# Shaping a minibinder for an amidase surface

The binder covers a strand of the target, the helices on either side of it and several nearby loops, a surface with a largely hydrophobic middle and a charged rim. The target is N-acetylmuramoyl-L-alanine amidase from *Aneurinibacillus thermoaerophilus*, possibly just one domain of it.

Target sequence: MTREGDTFPELPERVKIANGEKADLFISVHINSATSSSAKGTETYYYTAKSKTYANTVHKYLIQATGFSDRKVKKARFQVIRDTKMPAVLVEIGFITNPSEAKQMADEEFQKRVADALYKGIREFVDQN

Starting minibinder, 75 residues: QRYRASARLRARARRNATVRPLARRRIGGRIILLEFELELLEGMEWTIPFEDYDDEVEFFIFDFDPNVDYEYRRQ

Co-folded model of the target and the binder:
């Protein structure tokens, strides 16, 4: 079964949707950018203490899948992971401003590896928590 | 009878664009909300494949960007 929404929600609306859906877990999947074309790597963010293990678990699989430089798991005050009520992480797959990473991220097999890694990280966290 | 179903959301950018689909997925009996914010360069395509696991997936597209062509398919 599929459903399509027609409206792009603002950041506070996305948090409200997550909390209103009573989702058990939240993950925001981003592509990074920088002014320097040499910036590179995969990073994962969390904010709440209950999200730290979730972030570490996802990052483990994500870094293996991207093969990019490991920019590590970090704490940050992004609204979508700060204000959601469930364990929440934000991942930055790589840098669109880095030509090598952009080329890899455009590759469908790369995209499948990332999707599989996110599934594995989530599944492992669910199975252990 | 075919039980191996995949759900795919494909987004193709005719100009540089950001796509922001939302997916709701059940994994191991838990409800997972996945929010995407993917930058696409002109001509770039991002496919979000979900292999047929034992879980449900739904995609929601909240964004109307005339520079992005969306395709959703189940197999």
């Amino acid at each position: 079964m599929t459903r399509e929404g027609d409206t792009f929600p603002e950041l506070p609306e996305r948090v409200k949707i997550a909390n209103g859906e009573k989702a058990d877990l939240f993950i925001s999947v981003h592509i990074n950018s920088a002014t320097s074309s040499s910036a590179k790597g995969t990073e994962t963010y969390y904010y709440t203490a209950k999200s730290k293990t979730y972030a570490n678990t996802v990052h483990k699989y994500l870094i293996q899948a991207t093969g990019f430089s490991d920019r590590k798991v970090k704490k940050a005050r992004f609204q979508v992971i700060r204000d959601t009520k469930m364990p929440a992480v934000l991942v930055e797959i790589g840098f669109i401003t880095n030509p090598s990473e952009a080329k890899q991220m455009a590759d469908e097999e790369f995209q499948k590896r990332v999707a599989d890694a996110l599934y594995k990280g989530i599944r492992e966290f669910v199975d252990q928590n | 009878q075919r039980y191996r179903a995949s759900a795919r959301l494909r987004a193709r950018a005719r100009r540089n664009a950001t796509v922001r689909p939302l997916a709701r997925r059940r994994i191991g009996g838990r409800i997972i909300l996945l929010e995407f914010e993917l930058e696409l360069l002109e001509g770039m395509e991002w496919t979000i494949p979900f292999e047929d696991y034992d879980d449900e997936v739904e995609f929601f597209i909240f964004d109307f960007d005339p520079n992005v062509d969306y395709e959703y398919r189940r197999q």

Binder strand 4 pairs with the target backbone from D24 to I31, while binder strands 3 and 5 reach the helices. All structures and binding effects here are computed, and none is measured. Substitutions always refer to the binder, and each mutant is made from, and compared with, the best design so far.

## Strand 4 and its neighboring strands

What does F36L/F60I do? Binder F36, in strand 4, rests on target V29, and binder F60, in strand 6, grazes target E4 and G5.

Result: The mutant ranks worse. L36 still meets target V29 and I60 reaches target E21, but binder E37 loses its backbone hydrogen bond to target I31 while gaining a hydrogen bond to target H30. The ring at position 36 may help hold this end of the strand in place.

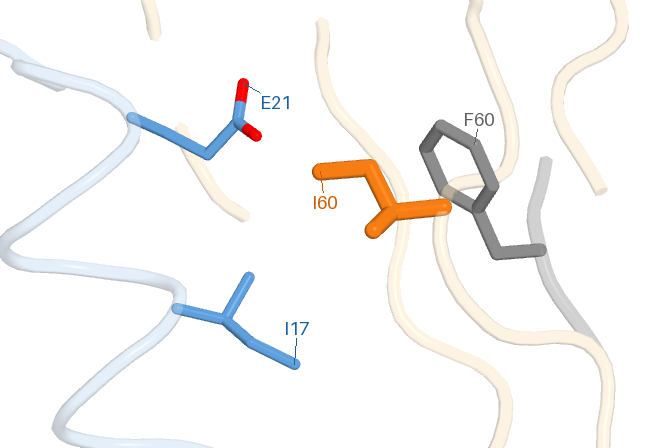
F60I near target I17 and E21, with the old binder laid onto the new pose, the old side chain gray, the new one orange and target residues blue. Each close-up shows one of several predicted models, with close polar atoms joined by dashes; the description keeps to bonds found in a majority of the models.

How does E35F/E39L fare? In strand 4, binder E35 forms a salt bridge with target R14 and a hydrogen bond with target S28, while binder E39 lies against target I96.

Result: It is a far poorer predicted binder, with no reliable placement on the target. Phenylalanine cannot make either polar interaction of E35, which is a likely contributor.

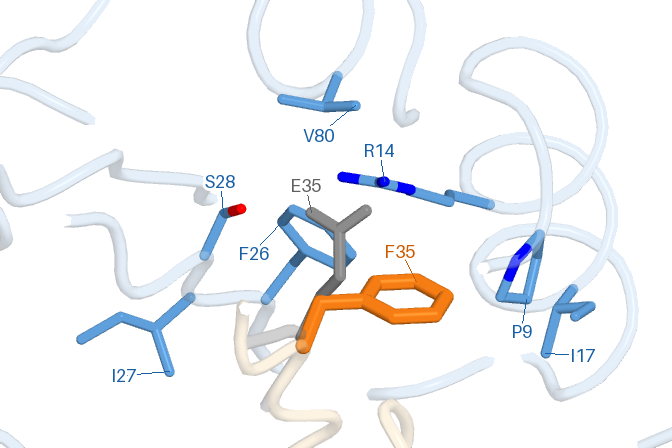
E35F among target residues including R14, F26 and S28.

What follows from M44L/R74Y? Binder M44, in strand 5, sits against target I96, M105 and A106. Binder R74, in strand 7, only brushes target M1.

Result: The predicted effect is strongly negative, and the bound position becomes uncertain. Branched leucine may fit this patch less well than flexible methionine, though R74Y could also be responsible.

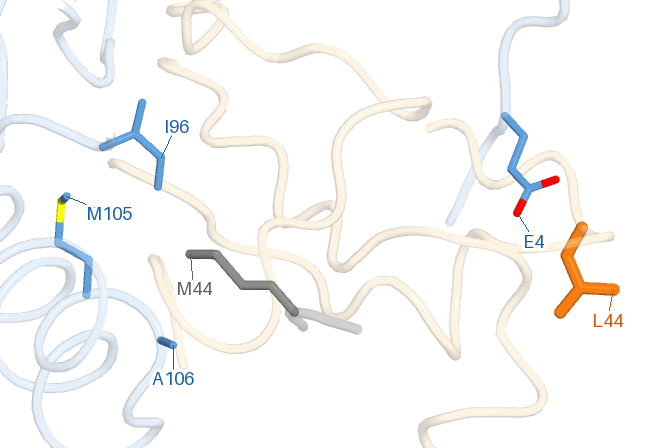
M44L laid onto the earlier design's pose, near target I96, M105 and A106.

What about R10I/E45Y? Binder R10, in strand 1, hardly reaches target E108, and binder E45, in strand 5, hydrogen-bonds to target Q111 through its backbone.

Result: This mutant is far inferior by the score and has no dependable pose. Neither old side chain does much at the interface, so the contacts do not explain the drop.

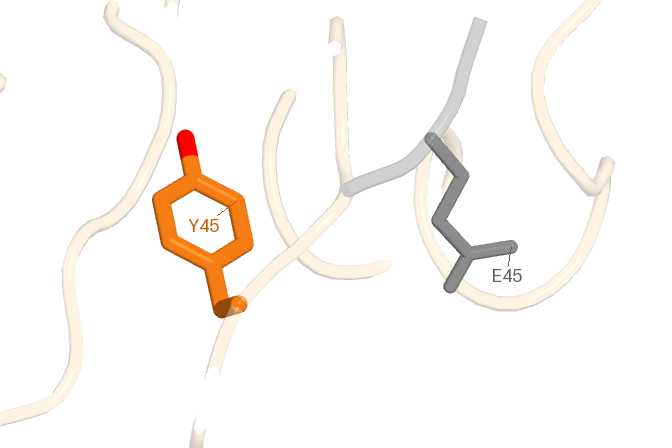
E45Y laid onto the earlier design's pose, with no target residue close enough to draw.

## The end of strand 4 and the binder loops

How does E37T/E39D/D55L compare? Binder E37 pairs with the backbone of target V29 and I31 and leans on target H30. Binder E39 contacts target I96, and the binder's loop residue D55 skims target Y119.

Result: It ranks far worse, and no clear complex emerges. Shorter side chains at 37 and 39 may fall short of target H30 and I96.

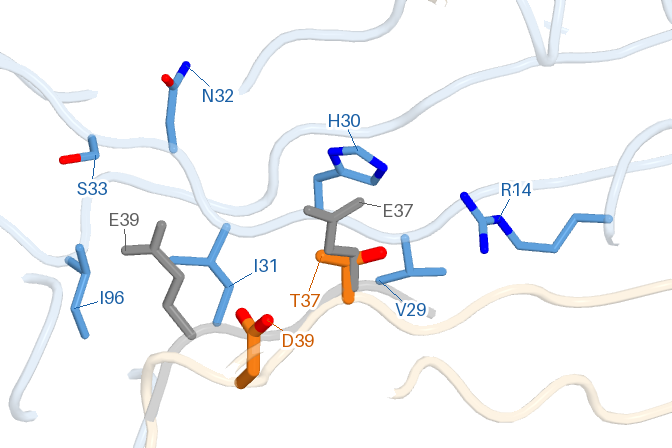
E37T and E39D beside target V29, H30, I31 and I96.

What happens with G28F/F62I/Y72Q? In the binder's loops, G28 lightly touches target R123 and V126, and F62 covers target F8 and P9. Binder Y72, in strand 7, has no steady target contact.

Result: The mutant is expected to be a much weaker binder and cannot be placed with confidence. Altered loop shape or a disturbed binder fold could be the cause, but the substitutions cannot be separated.

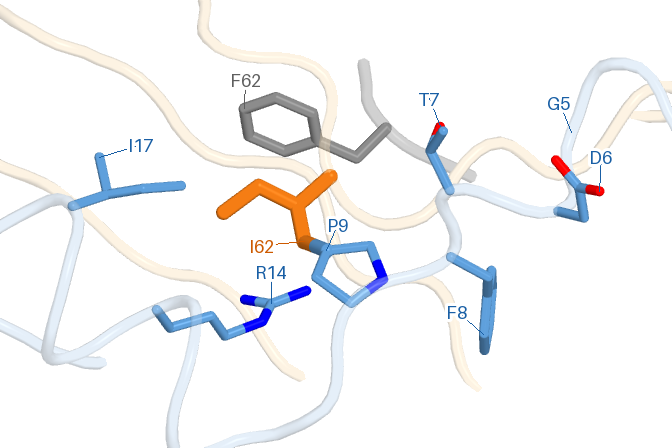
F62I near target D6, F8, P9 and I17.

What is the effect of E35N/L41V/D63R? Binder E35 pairs its charge with target R14, while binder loop residues L41 and D63 touch target I96 and F8, respectively.

Result: The predicted effect is large and negative. The pose shifts, and N35 hydrogen-bonds to target R14 and S28 without a salt bridge. Neither V41 nor R63 keeps a steady contact. The missing charge pair and the loosened loops may both count.

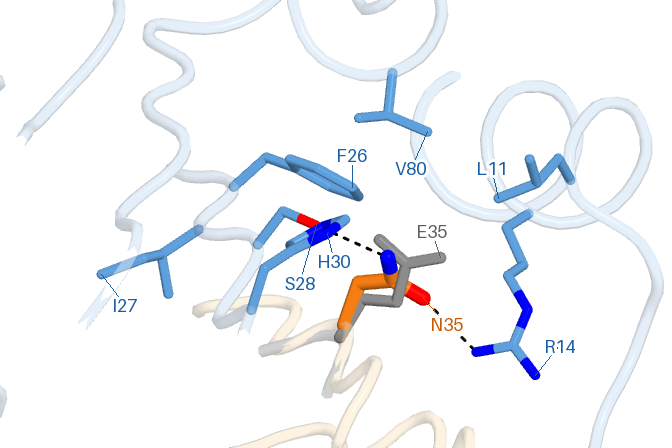
E35N with target R14, F26 and S28.

Where does E39D/E51F/D63N rank? Binder E39 rests on target I96 and binder D63 on target F8. Binder E51, in a loop, has no consistent partner.

Result: It ranks worse. D39 only grazes target I31 and I96, N63 only grazes target E10 and R14, and F51 finds no steady contact. Aspartate is probably too short at 39, and the added ring seems to bury nothing against the target.

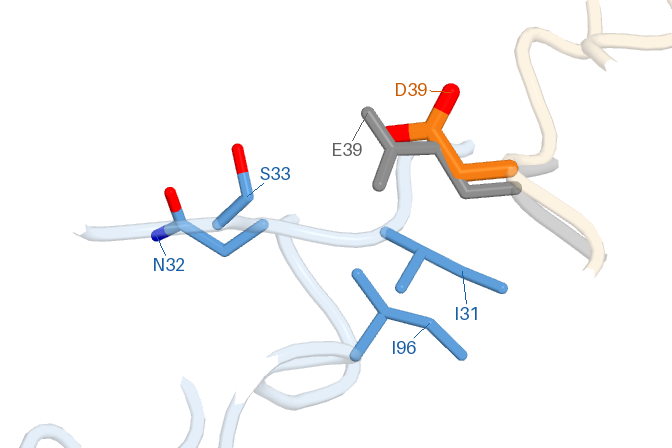
E39D near target I31, N32, S33 and I96.

## The paired strands and the flanking helices

What does R20I/R30K/E39V change? The binder's loop residue R20 lies against target R14, a like charge. Binder R30, in strand 4, contacts target D24 and V126 and hydrogen-bonds to the backbone of target N129. Binder E39 touches target I96.

Result: This is a poorer predicted binder. I20 removes the like-charge pairing but scarcely meets target R14, and V39 still touches target I96. K30 keeps its packing and loses the hydrogen bond, which may need arginine's longer reach.

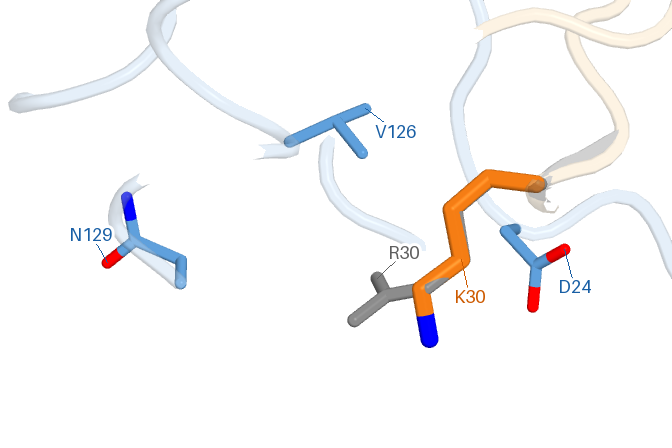
R30K with target D24, V126 and N129.

How does the design respond to E37Q/W46L? Binder E37 lies on target H30 within the strand pairing, and binder W46, in strand 5, nestles among target I31, I93, M105 and Q111.

Result: By the score it is far inferior, and its placement is unresolved. Leucine probably cannot fill the space that tryptophan occupies, although losing the charge at 37 may matter too.

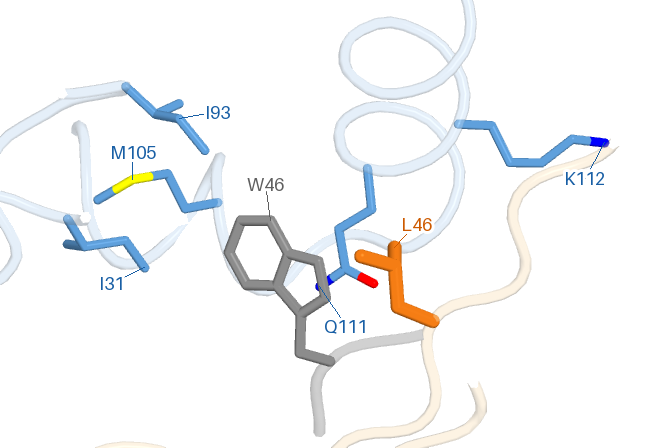
W46L laid onto the earlier design's pose, near target I31, I93, M105 and Q111.

What comes of L33K/E35F? Binder L33, in strand 4, sits against target I17, A18 and F26. On the same face, binder E35 engages target R14, F26 and S28.

Result: Much weaker binding is expected, with no trustworthy pose. The likely trouble is a double mismatch, with a charge facing a hydrophobic patch and a nonpolar ring replacing the partner of target R14.

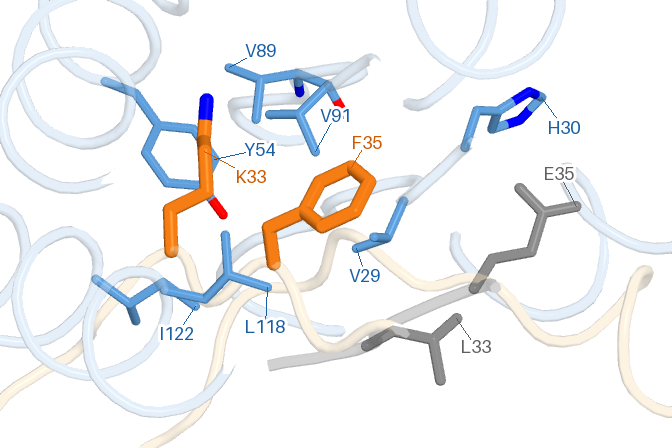
L33K and E35F laid onto the earlier design's pose, with target residues including V29, H30, L118 and I122.

And R30M/L33Y/L41E? Binder R30 bonds to the backbone of target N129, binder L33 covers target I17, A18 and F26, and binder L41 meets target I96.

Result: The predicted effect is negative. Y33 adds contacts with target E21 and A23, and E41 still reaches target I96, but M30 lacks the bond to target N129. The same bond disappears with K30, which suggests that it is useful.

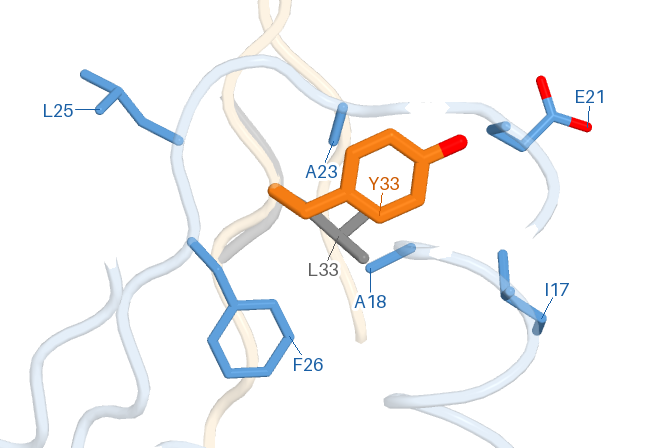
L33Y among target I17, A18, E21, A23 and F26.

What does I31N/E37S do to the two ends of the pairing? Binder I31 rests on target A23 and bonds to the backbone of target D24 and L25. Binder E37 pairs with target V29 and I31 and contacts target H30.

Result: The mutant ranks far worse and has no well-defined bound position. Asparagine and serine offer less packing surface, and asparagine favors strands less than isoleucine does, so the pairing may fray.

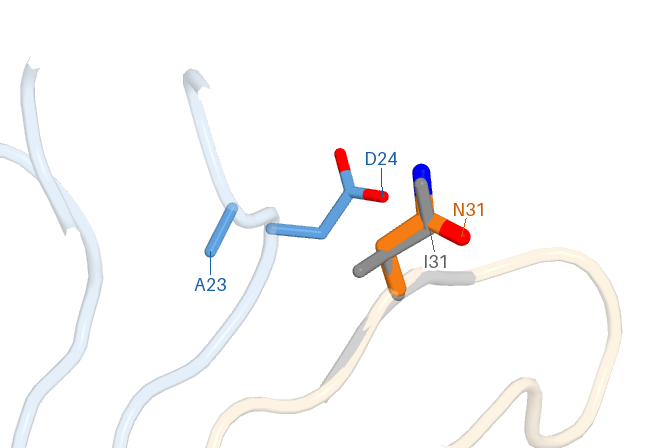
I31N beside target A23 and D24.

## The helix around target Y119 and the adjoining strand

How does R25M/G28R/E39Q turn out? Binder R25, in strand 3, just reaches target Y119, binder G28 skims target R123 and V126, and binder E39 lies on target I96.

Result: It is a better predicted binder, and all three substitutions are carried forward. M25 and binder D55 now lie against target Y119. R28 contacts target V126 and forms a salt bridge with target D127. Q39 keeps target I96 and hydrogen-bonds to the backbone of target I31, plausibly because an amide can donate a hydrogen bond where a carboxylate cannot. Any of these gains may contribute.

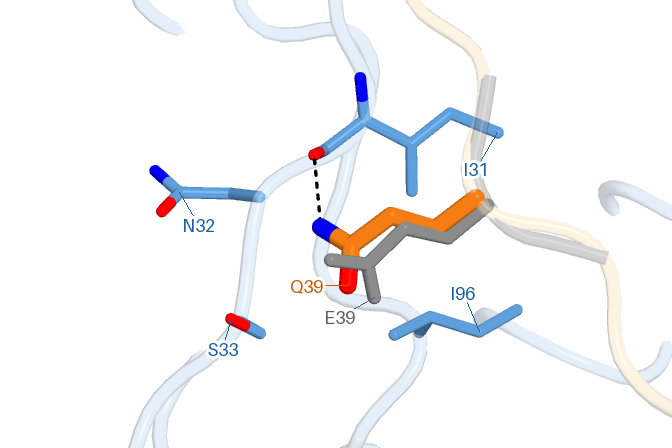
E39Q with target I31, N32, S33 and I96.

What happens with E35K/F50E/D52N? Binder E35 bridges to target R14, binder F50 in strand 5 rests on target A115, and the binder's loop residue D52 brushes target K112.

Result: It is far inferior by the score, with no reliable complex. Lysine would be repelled by target R14, and glutamate would put a charge against nonpolar target A115, so either could plausibly hurt.

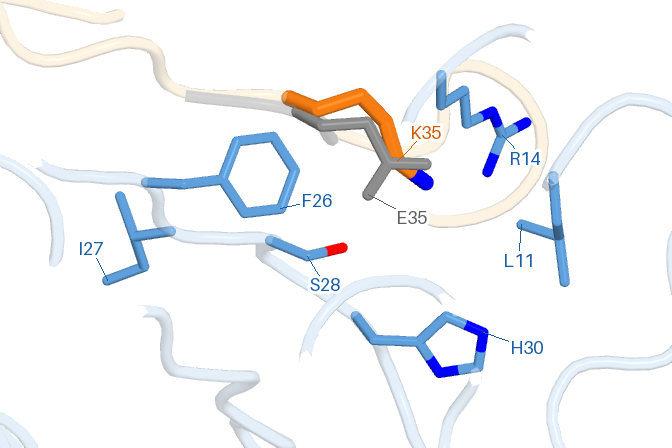
E35K near target R14, F26 and S28.

How does L34M/D55I compare? Binder L34, in strand 4, touches target I27, and binder D55 both lies against and hydrogen-bonds to target Y119.

Result: The mutant is expected to be a stronger binder and becomes the best design so far. M34 reaches target V29 and L118 as well as target I27, and I55 keeps contact with target Y119 without the hydrogen bond. Binder R28 gains target R123, while binder M25 loses target Y119. Methionine may fill the hydrophobic space better, and isoleucine may suit the tyrosine ring.

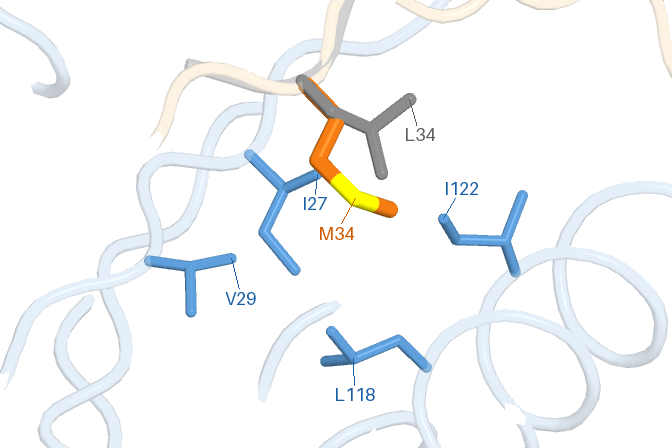
L34M among target I27, V29, L118 and I122.

What is the effect of F36I/M44F? Binder F36 covers target V29, and binder M44 now sits on target M105 and A106.

Result: This is a much poorer predicted binder. I36 hardly meets target V29, and F44 retains only target A106. Binder E37 and L38 both lose their hold on target I31. The same backbone bond is lost in the F36L mutant, hinting that branched aliphatic residues at 36 unsettle the strand's end.

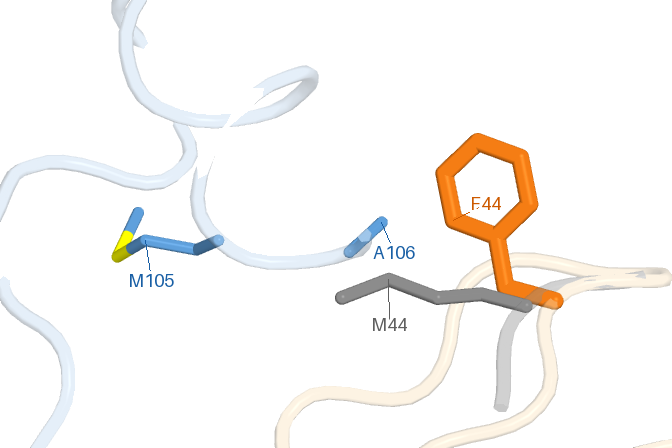
M44F beside target M105 and A106.

Where does E35Q/F36A/Y53T rank? Binder E35 has its salt bridge to target R14, and binder F36 lies on target V29. The binder's loop residue Y53 hydrogen-bonds to target D116 and contacts both it and target Y119.

Result: It ranks far worse. Q35 keeps the strand pairing and hydrogen-bonds to target R14 and S28, but has no salt bridge. A36 still touches target V29, and its backbone bonds to target R14. T53 retains only target Y119. As with N35, neutral hydrogen bonds seem not to replace the charge, though the two smaller side chains may also cost something.

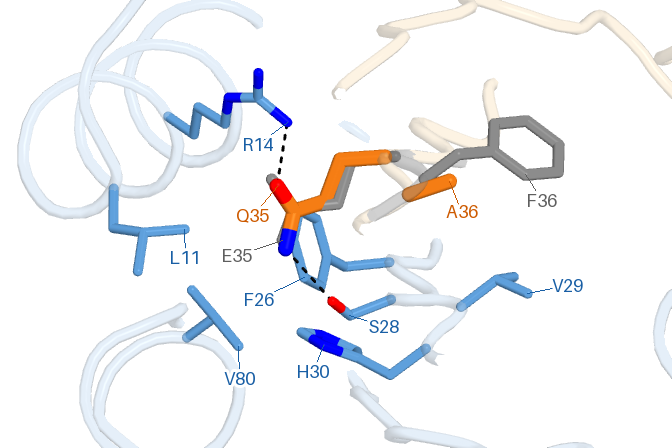
E35Q and F36A with target R14, F26, S28 and V29.

What does I27L/P49E/F62G do? Binder I27, in strand 3, contacts target Y119, I122 and R123. Binder P49, in strand 5, rests on target K112 and A115, and binder F62 now only grazes target P9 and I17.

Result: The predicted effect is positive, and the substitutions are kept. L27 loses target I122 and E49 makes only faint contact, but G62 gains a backbone hydrogen bond with target D6. Binder M34 trades target V29 for I122, binder M25 and F50 meet target Y119, and binder Y53 releases target D116. Glycine's flexibility may let the loop approach the target, though repacking along the helix could matter as much.

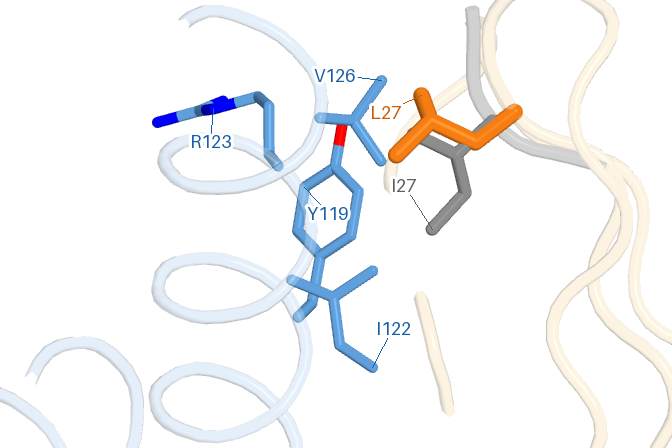
I27L near target Y119, I122, R123 and V126.

## The whole interface

The best design overall carries R25M/I27L/G28R/L34M/E39Q/P49E/D55I/F62G. It ranks far better than the starting design, and its interface is predicted with confidence.

Final sequence: QRYRASARLRARARRNATVRPLARMRLRGRIILMEFELQLLEGMEWTIEFEDYDIEVEFFIGDFDPNVDYEYRRQ

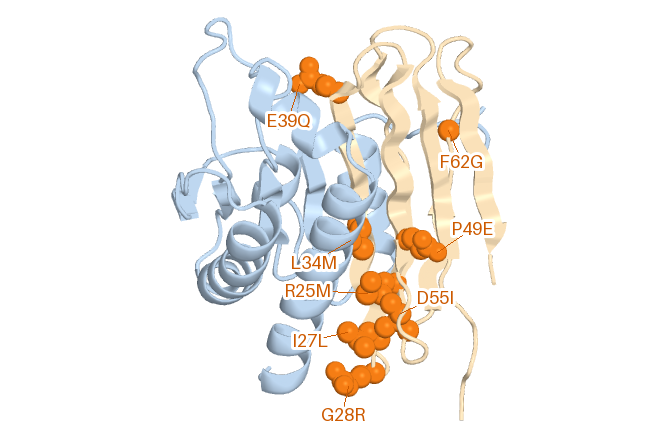
The whole final complex, with the target pale blue, the binder pale orange and side chains that differ from the start as orange spheres.

Every mutant combines substitutions, so the preferences of single positions are inferences. The predictions favor a binder whose residues 31 to 37 pair with the target backbone and whose side chains match what lies on each face. That means hydrophobic binder I31, I32, L33 and M34, aromatic F36, and glutamate at 35 and 37. The evidence is most consistent for binder E35, opposite target R14, since every mutant replacing it ranks far worse.

At the ends of this strand, the predictions favor long hydrogen-bond donors, binder R30 and Q39, that reach the target backbone. Binder M44 and W46 supply a flexible chain and a large ring around target M105. On the helix, the favored arrangement gathers hydrophobic binder M25, L27, F50 and I55 around target Y119 and sets binder R28 opposite target D127. Glycine suits binder position 62, near target D6.

The predictions argue against a neutral or positive residue at binder position 35, a charge at 33 or 50, and smaller side chains at 36, 37, 39 or 46. They also disfavor asparagine at 31, leucine or phenylalanine at 44, and giving up the arginine at 30.